The target was a bacterial serine acetyltransferase, with the sequence: MKMLIYDIKNVLKKDPAARNFLEVLLLYPTIHALIIYRIAHVFYKLNLKFIARLLSQIGRFFTGIEIHPGAVIGKGLFIDHGMGVVIGETAEIGDNVTMYHGSTLGGTGKDTGKRHPTVKDEVIIGAGAKILGPITIGKGSKVGANSVVLKPVPDYATAVGIPARNILKKQCDIIEIEDYKGRKKNPYNE

The starting minibinder had the sequence: DREEIKRALRMFIQMLERAERKVKRAIEEKDEDGEDDDEKEELEAALMVLRIMKEALRAALRMLS

Predicted complex (target, then binder):
């Protein structure tokens, strides 16, 4: 219950369209997916894996957000818009992470152990980003929209591109992502 | 066929009853240890979900009678 309240308050803080606690509880797919995930994760830890996966699939059906019950997710995950987000079985997500629609924490190869990313606290994952394999996405880092991240991202860095390249915090102040008209662009789909 | 569906539903209910006993045992362990109320609340929510699923399956069996 404390974690659910924290997650709802976090949505109120992060989404300017969110008006009150009840609106977030009833109308936000991020909250519905997390409620179902938290229960499915209990079953997963008790080795009741069929029931855990069944709940996860029910959650996916109703929310468009697929969270494997084996994932370990801290407090304050905000999945904005939500549709098409996939979070794999061995993913680890810290506190106060933001994920936009269509983003993926996926595995590479055929490993049976840790094969999905570890996302540290306060990371922002842009819409459609694909973060693949057992790599670490450092605290406070940002992943640009539609980027494909195959290598670790340092704390507070920005990862952009296909395949993604890391832009360190000092370099972020100097390097801007431009369009043809010279307008500044936000690579995080804000 | 209808009779195969009924058998599958009954087997699923039995699985849910076994799961219910496992969750109840886990709740009892938290009470004995005096551990965090948050973990106990999650187990109690899981127990409620199992009961809802069981009732839905029992309703489905009644409709197939």
């Amino acid at each position: 219950m404390k974690m659910l309240i924290y997650d709802i308050k976090n949505v109120l803080k992060k989404d300017p369209a969110a008006r009150n606690f009840l609106e977030v509880l009833l109308l936000y797919p991020t909250i519905h997916a997390l409620i179902i995930y938290r229960i499915a994760h209990v079953f997963y830890k008790l080795n009741l894996k069929f029931i855990a996966r069944l709940l996860s699939q029910i959650g996916r059906f109703f929310t468009g957000i697929e969270i494997h019950p084996g994932a370990v997710i801290g407090k304050g995950l905000f999945i904005d818009h939500g549709m098409g987000v996939v979070i794999g079985e061995t993913a680890e997500i810290g506190d106060n992470v933001t994920m936009y629609h269509g983003s993926t924490l996926g595995g590479t190869g055929k490993d049976t152990g840790k094969r999905h990313p570890t996302v540290k606290d306060e990371v922002i994952i842009g819409a459609g980003a694909k973060i693949l394999g057992p790599i670490t996405i450092g605290k406070g880092s940002k992943v640009g929209a539609n980027s494909v991240v195959l290598k670790p991202v340092p704390d507070y860095a920005t990862a952009v591109g296909i395949p993604a390249r890391n832009i360190l915090k000092k370099q972020c102040d100097i390097i801007e992502i431009e369009d043809y008209k010279g307008r500044k662009k936000n690579p995080y789909n804000e | 066929d209808r009779e195969e569906i009924k058998r599958a539903l009954r087997m699923f209910i039995q699985m849910l009853e076994r799961a219910e006993r496992k969750v109840k045992r886990a709740i009892e362990e938290k009470d004995e240890d005096g551990e965090d109320d948050d973990e106990k609340e999650e187990l109690e929510a899981a127990l409620m979900v199992l009961r809802i699923m069981k009732e839905a399956l029992r309703a489905a069996l009644r409709m197939l009678s």

All structures and effects described here came from computation, and none was measured experimentally.

The first candidate carried E41M and L50I in the binder's second helix, and predicted binding was essentially unchanged. M41 rested against target M1, which the glutamate had only grazed, while I50 kept target F43 but lost I51. Elsewhere, binder D38 gained hydrogen bonds to the target backbone and binder L43 met target V42. Gains and losses may have cancelled, and the starting design remained the template for further swaps.

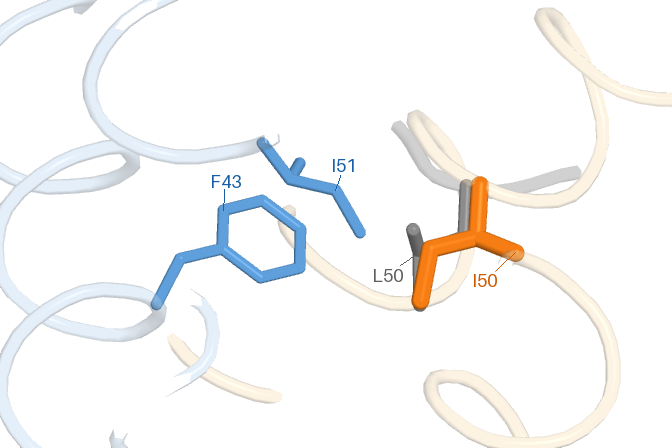
The L50I swap beside target F43 and I51, with the old side chain in gray, the new one in orange and target residues in blue. The close-ups each come from a single predicted structure, whose polar contacts are dashed; the discussion ignores those that don't recur across predictions.

A26L, in the first helix, and D37E, in the connecting loop, were together predicted to impair binding. The leucine made fuller contact with target L46, but binder K22 lost its packing against target L48, perhaps displaced by the added bulk. Neither residue at position 37 engaged the target steadily.

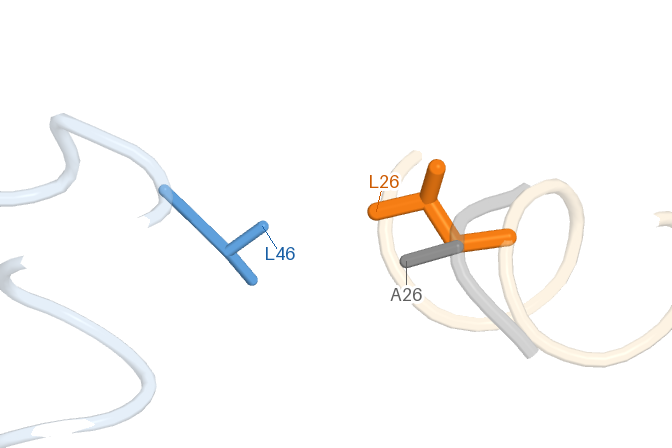
The A26L swap beside target L46.

The calculation also disfavored D38T with E42V, both in the second helix. T38 only brushed target M1 and K2, whereas the new valine reached target I39 as well as V42, and binder L43 also met target V42. These added nonpolar contacts did not explain the loss, and the template was kept.

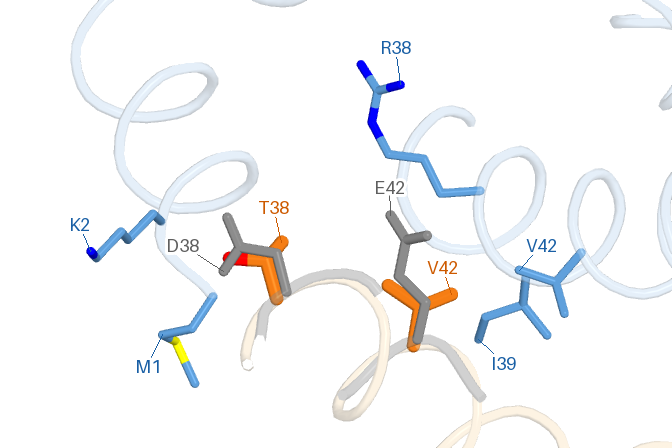
E42V and D38T with target M1, K2, R38, I39 and V42.

Combining A46R and V49I in the second helix gave a large predicted loss. In the template, A46 lay against target F43, and V49 against target I39 and L55, but the candidate could not be placed reliably. A long, charged arginine probably suited this hydrophobic patch poorly, although the swaps were not separated.

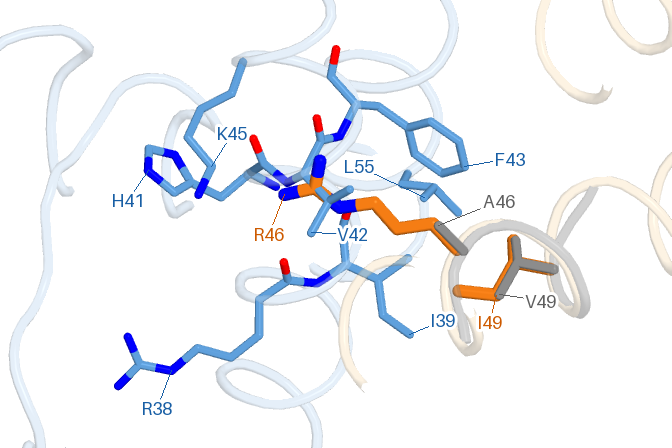
V49I and A46R laid onto the template's pose, near target residues including I39, V42, F43 and L55.

A19L with E41N was predicted to impair binding severely, and no dependable binding mode emerged. A19, in the first helix, had fitted against target L48, while E41 had only skimmed target M1. Crowding at position 19 therefore seemed the likelier cause.

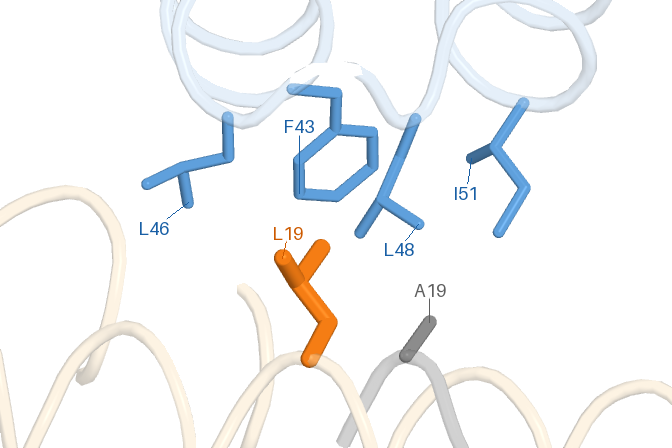
A19L among target F43, L46, L48 and I51.

The pair V23A and E42L made no appreciable difference to the prediction. L42 kept the contact with target V42 and added R38, and binder L43 also settled against V42. In the first helix, A23 retained a light touch on target L46 but gave up those on F43 and L48, possibly offsetting any benefit.

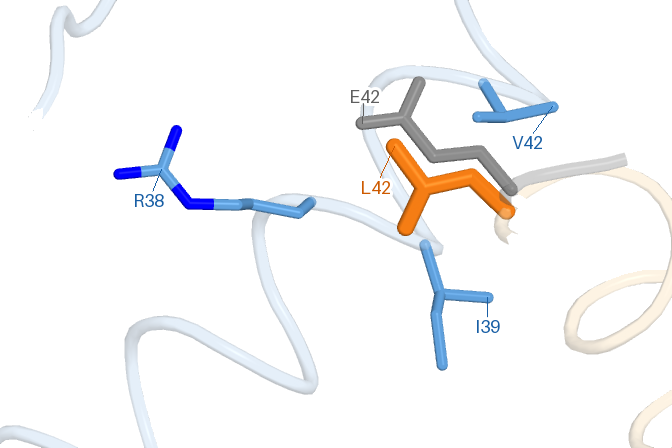
E42L beside target R38, I39 and V42.

V23T with E42L was predicted to improve binding. L42 again lay against target R38 and V42, plausibly a better match than glutamate for their hydrocarbon surfaces. Binder L43 met target V42 and binder D38 hydrogen-bonded to the backbone of target K2, although binder V49 lost target L55. This candidate differed from the previous one only at position 23, where threonine, similar in shape to valine, preserved the light contacts with target F43, L46 and L48. That may have allowed a benefit from the leucine to show. Both swaps entered the template.

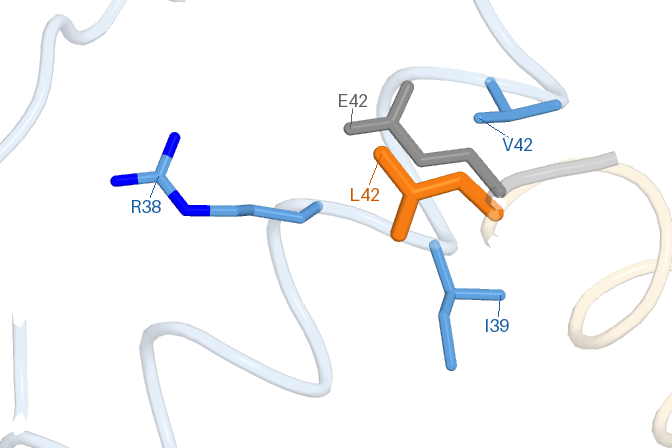
E42L in the T23 candidate, with target R38, I39 and V42.

M15F and A46M together were strongly disfavored by the calculation. M15, in the first helix, had contacted target F50 and I51, and A46 had contacted target F43, but the candidate had no reliable placement. Since both swaps added bulk while remaining hydrophobic, a steric problem was plausible, particularly at position 46, where arginine had accompanied a similar result.

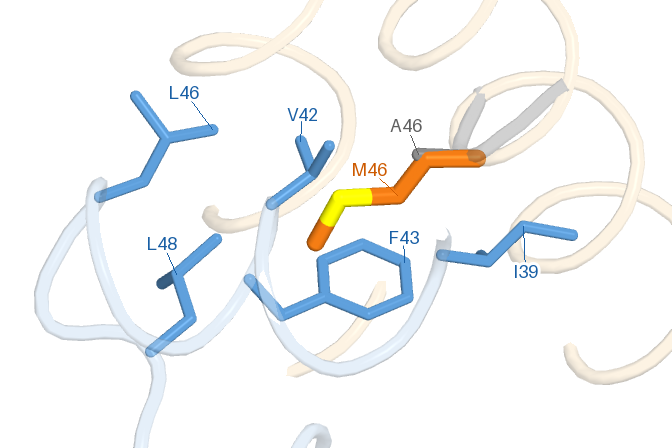
A46M superimposed on the template's pose, with target I39, V42, F43, L46 and L48.

D1S with A46G produced a predicted gain. The binder's first residue made no lasting target contact in either form, and G46 merely grazed target I39 and F43, where alanine had pressed against F43. Removing the methyl group may have let the helix sit closer, but the contacts did not establish this or exclude a contribution from D1S. This candidate became the template.

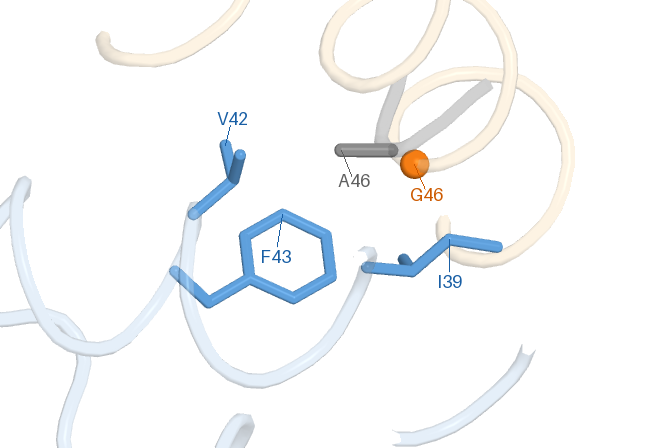
A46G facing target I39, V42 and F43.

Introducing F12L together with the reversal G46A led to a predicted loss. In the first helix, F12 had covered target F50 and L54, whereas leucine scarcely reached F50. A46 regained target F43 and binder V49 met target I39, but binder D38 lost its hydrogen bonds to the backbone of target K2 and M3. Either the missing aromatic ring or the restored methyl group could have been responsible.

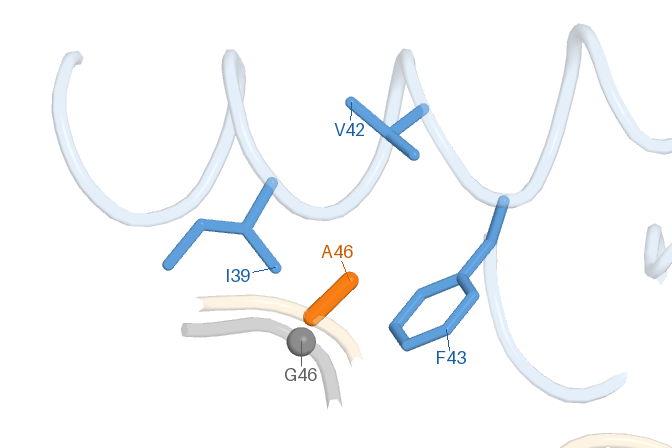
G46A facing target I39, V42 and F43.

E35A in the loop and L57A in the second helix were neutral in the calculation. Neither position held a steady target contact before or after, consistent with their tolerance of alanine, and the swaps were not carried forward.

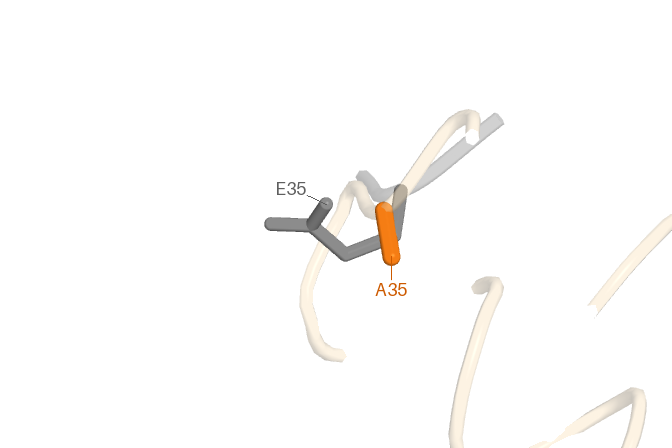
E35A, with no target residue near enough to be drawn.

The candidate bearing E39A and A45G, both in the second helix, was predicted to impair binding. It lacked the salt bridge from binder E39 to target K45, and G45 barely reached target I39, against which alanine had rested. Binder D38 also lost its hydrogen bond to the backbone of target M3. Lost charge pairing, poorer packing or a more flexible helix could each have contributed.

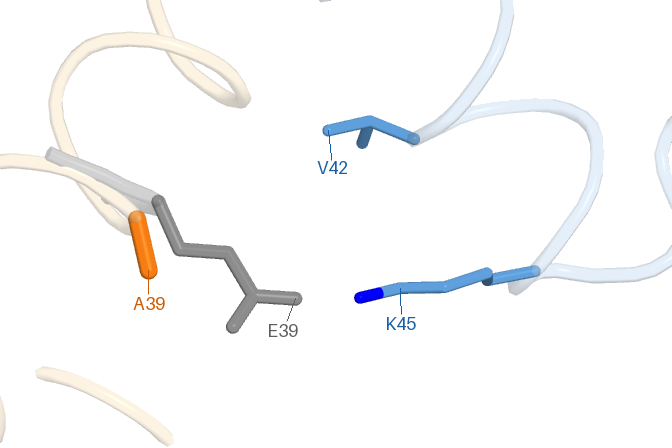
E39A beside target V42 and K45.

With E39G and E41Q, predicted binding stayed about level, and the template stood. Q41 preserved both the packing and the backbone hydrogen bond that E41 made with target M1 in this template. The salt bridge to target K45 disappeared again, which suggested that it was dispensable and that A45G had been the more costly swap in the preceding candidate.

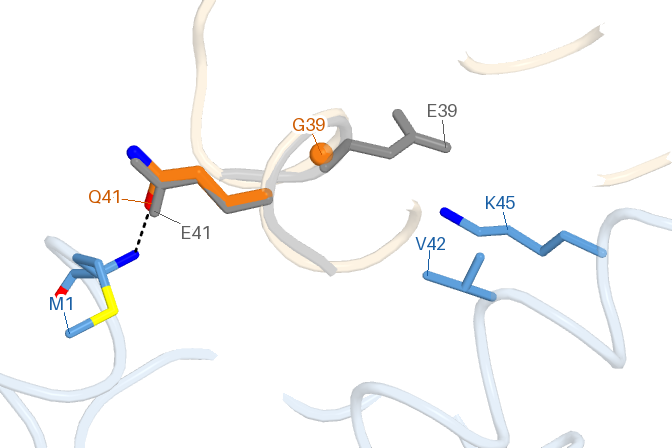
E41Q and E39G with target M1, V42 and K45.

A large predicted loss followed F12S with M53Q. F12 had lain against target F50 and L54, and M53, from the second helix, against L54; neither polar replacement maintained a target contact. Together with the F12L candidate, this suggested that the patch needed large nonpolar partners, though neither swap was tested alone.

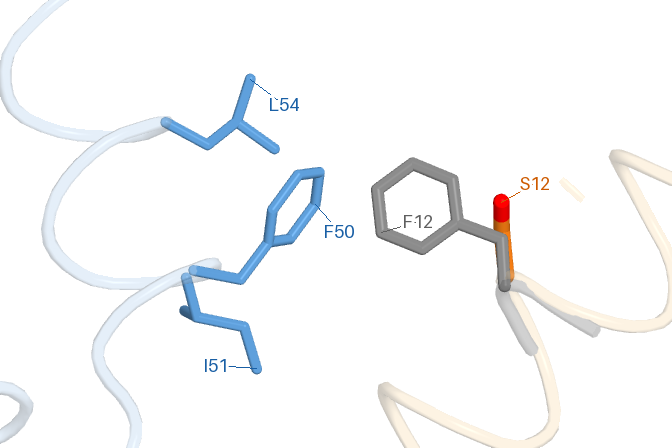
F12S near target F50, I51 and L54.

M15F, now paired with K22L in the same helix, was disfavored by the calculation. F15 contacted target F50 and I51 as methionine had. L22 still lay against target L48 but, lacking an amino group, could not donate lysine's hydrogen bond to the backbone of target L46. That bond offered the simplest explanation, although a cost from the bulkier F15 remained possible.

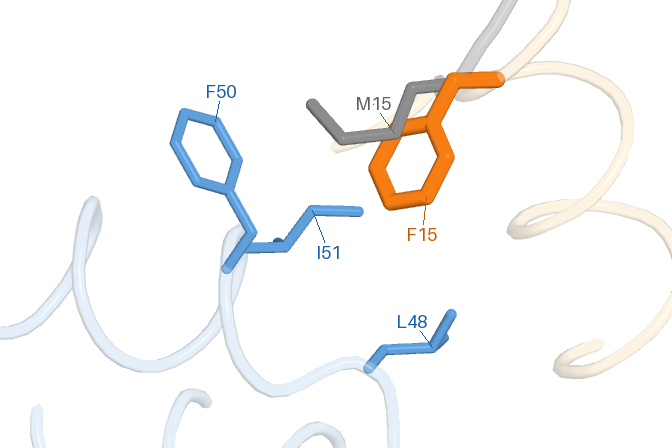
M15F beside target L48, F50 and I51.

A19Q with E39G was predicted to impair binding greatly. The candidate could not be positioned with confidence, whereas the template had A19 against target L48 and E39 paired with target K45. Because E39G had been tolerated alongside E41Q, suspicion fell on glutamine, which, like leucine before it, was probably too large for position 19.

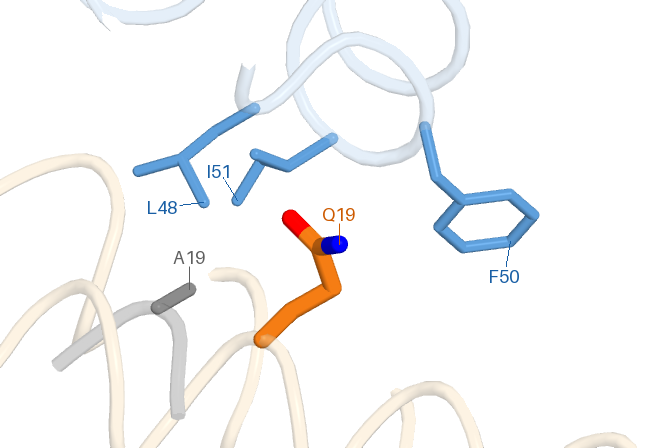
A19Q near target L48, F50 and I51.

The calculation strongly disfavored K22N with L50M, and returned no trustworthy complex. Asparagine may have been too short to reproduce lysine's contacts with target L48 and the L46 backbone, and flexible methionine may have fitted target F43 less well than leucine. Their shares of the loss could not be distinguished.

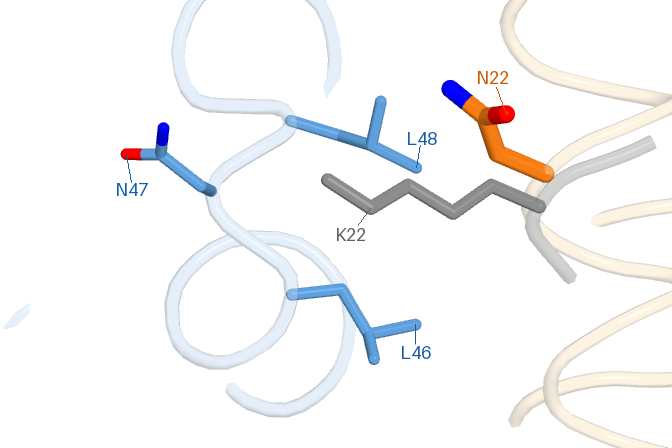
K22N beside target L46, N47 and L48.

R18E with E41D left predicted binding much as it was. Position 18, in the first helix, had no stable target contact with either charge. The shorter D41 still touched target M1 but lost the hydrogen bond to its backbone, while binder D38 gained packing against M1, perhaps in compensation. Neither swap was retained.

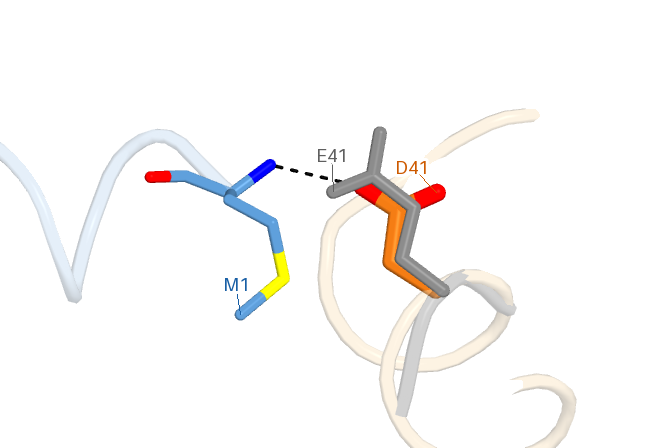
E41D beside target M1.

The best design overall thus carried D1S, V23T, E42L and A46G. It was predicted to bind better than the starting design, had a confidently modelled interface, and had the sequence: SREEIKRALRMFIQMLERAERKTKRAIEEKDEDGEDDDEKELLEAGLMVLRIMKEALRAALRMLS

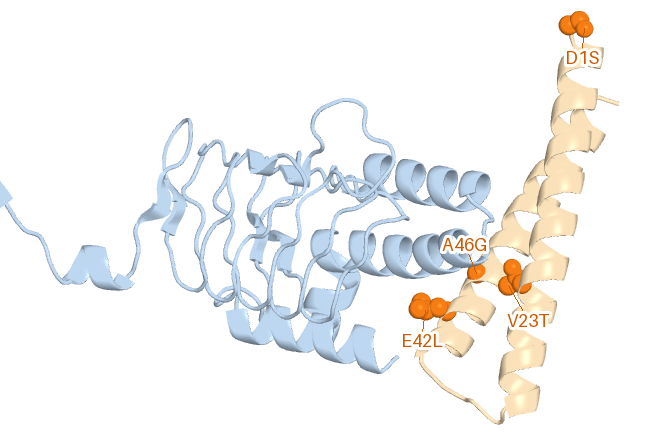
The whole final complex, with the target in pale blue, the binder in pale orange and side chains that differ from the start as orange spheres.

Taken together, the predictions favored a binder that covered the target's hydrophobic helical surface with side chains of closely matched size, although the paired swaps left each position's role an inference. Large nonpolar residues at binder positions 12, 15 and 53 suited target F50, I51 and L54, as did leucine at 50 against target F43 and leucine at 42 against target R38 and V42. Where the helices approached closely, small residues were preferred: alanine at 19 against target L48, alanine at 45 against target I39, and glycine at 46 near target F43. Threonine was favored over alanine at 23.

The polar contacts that appeared most worth keeping were made to the target backbone, from binder K22 to L46 and from binder D38 to M1, K2 and M3. The salt bridge to target K45 seemed optional, and binder positions 18, 35, 41 and 57 tolerated change. The predictions argued against enlarging positions 19 or 46, shrinking 12 or 45, making 12 and 53 polar, and replacing K22 or D38.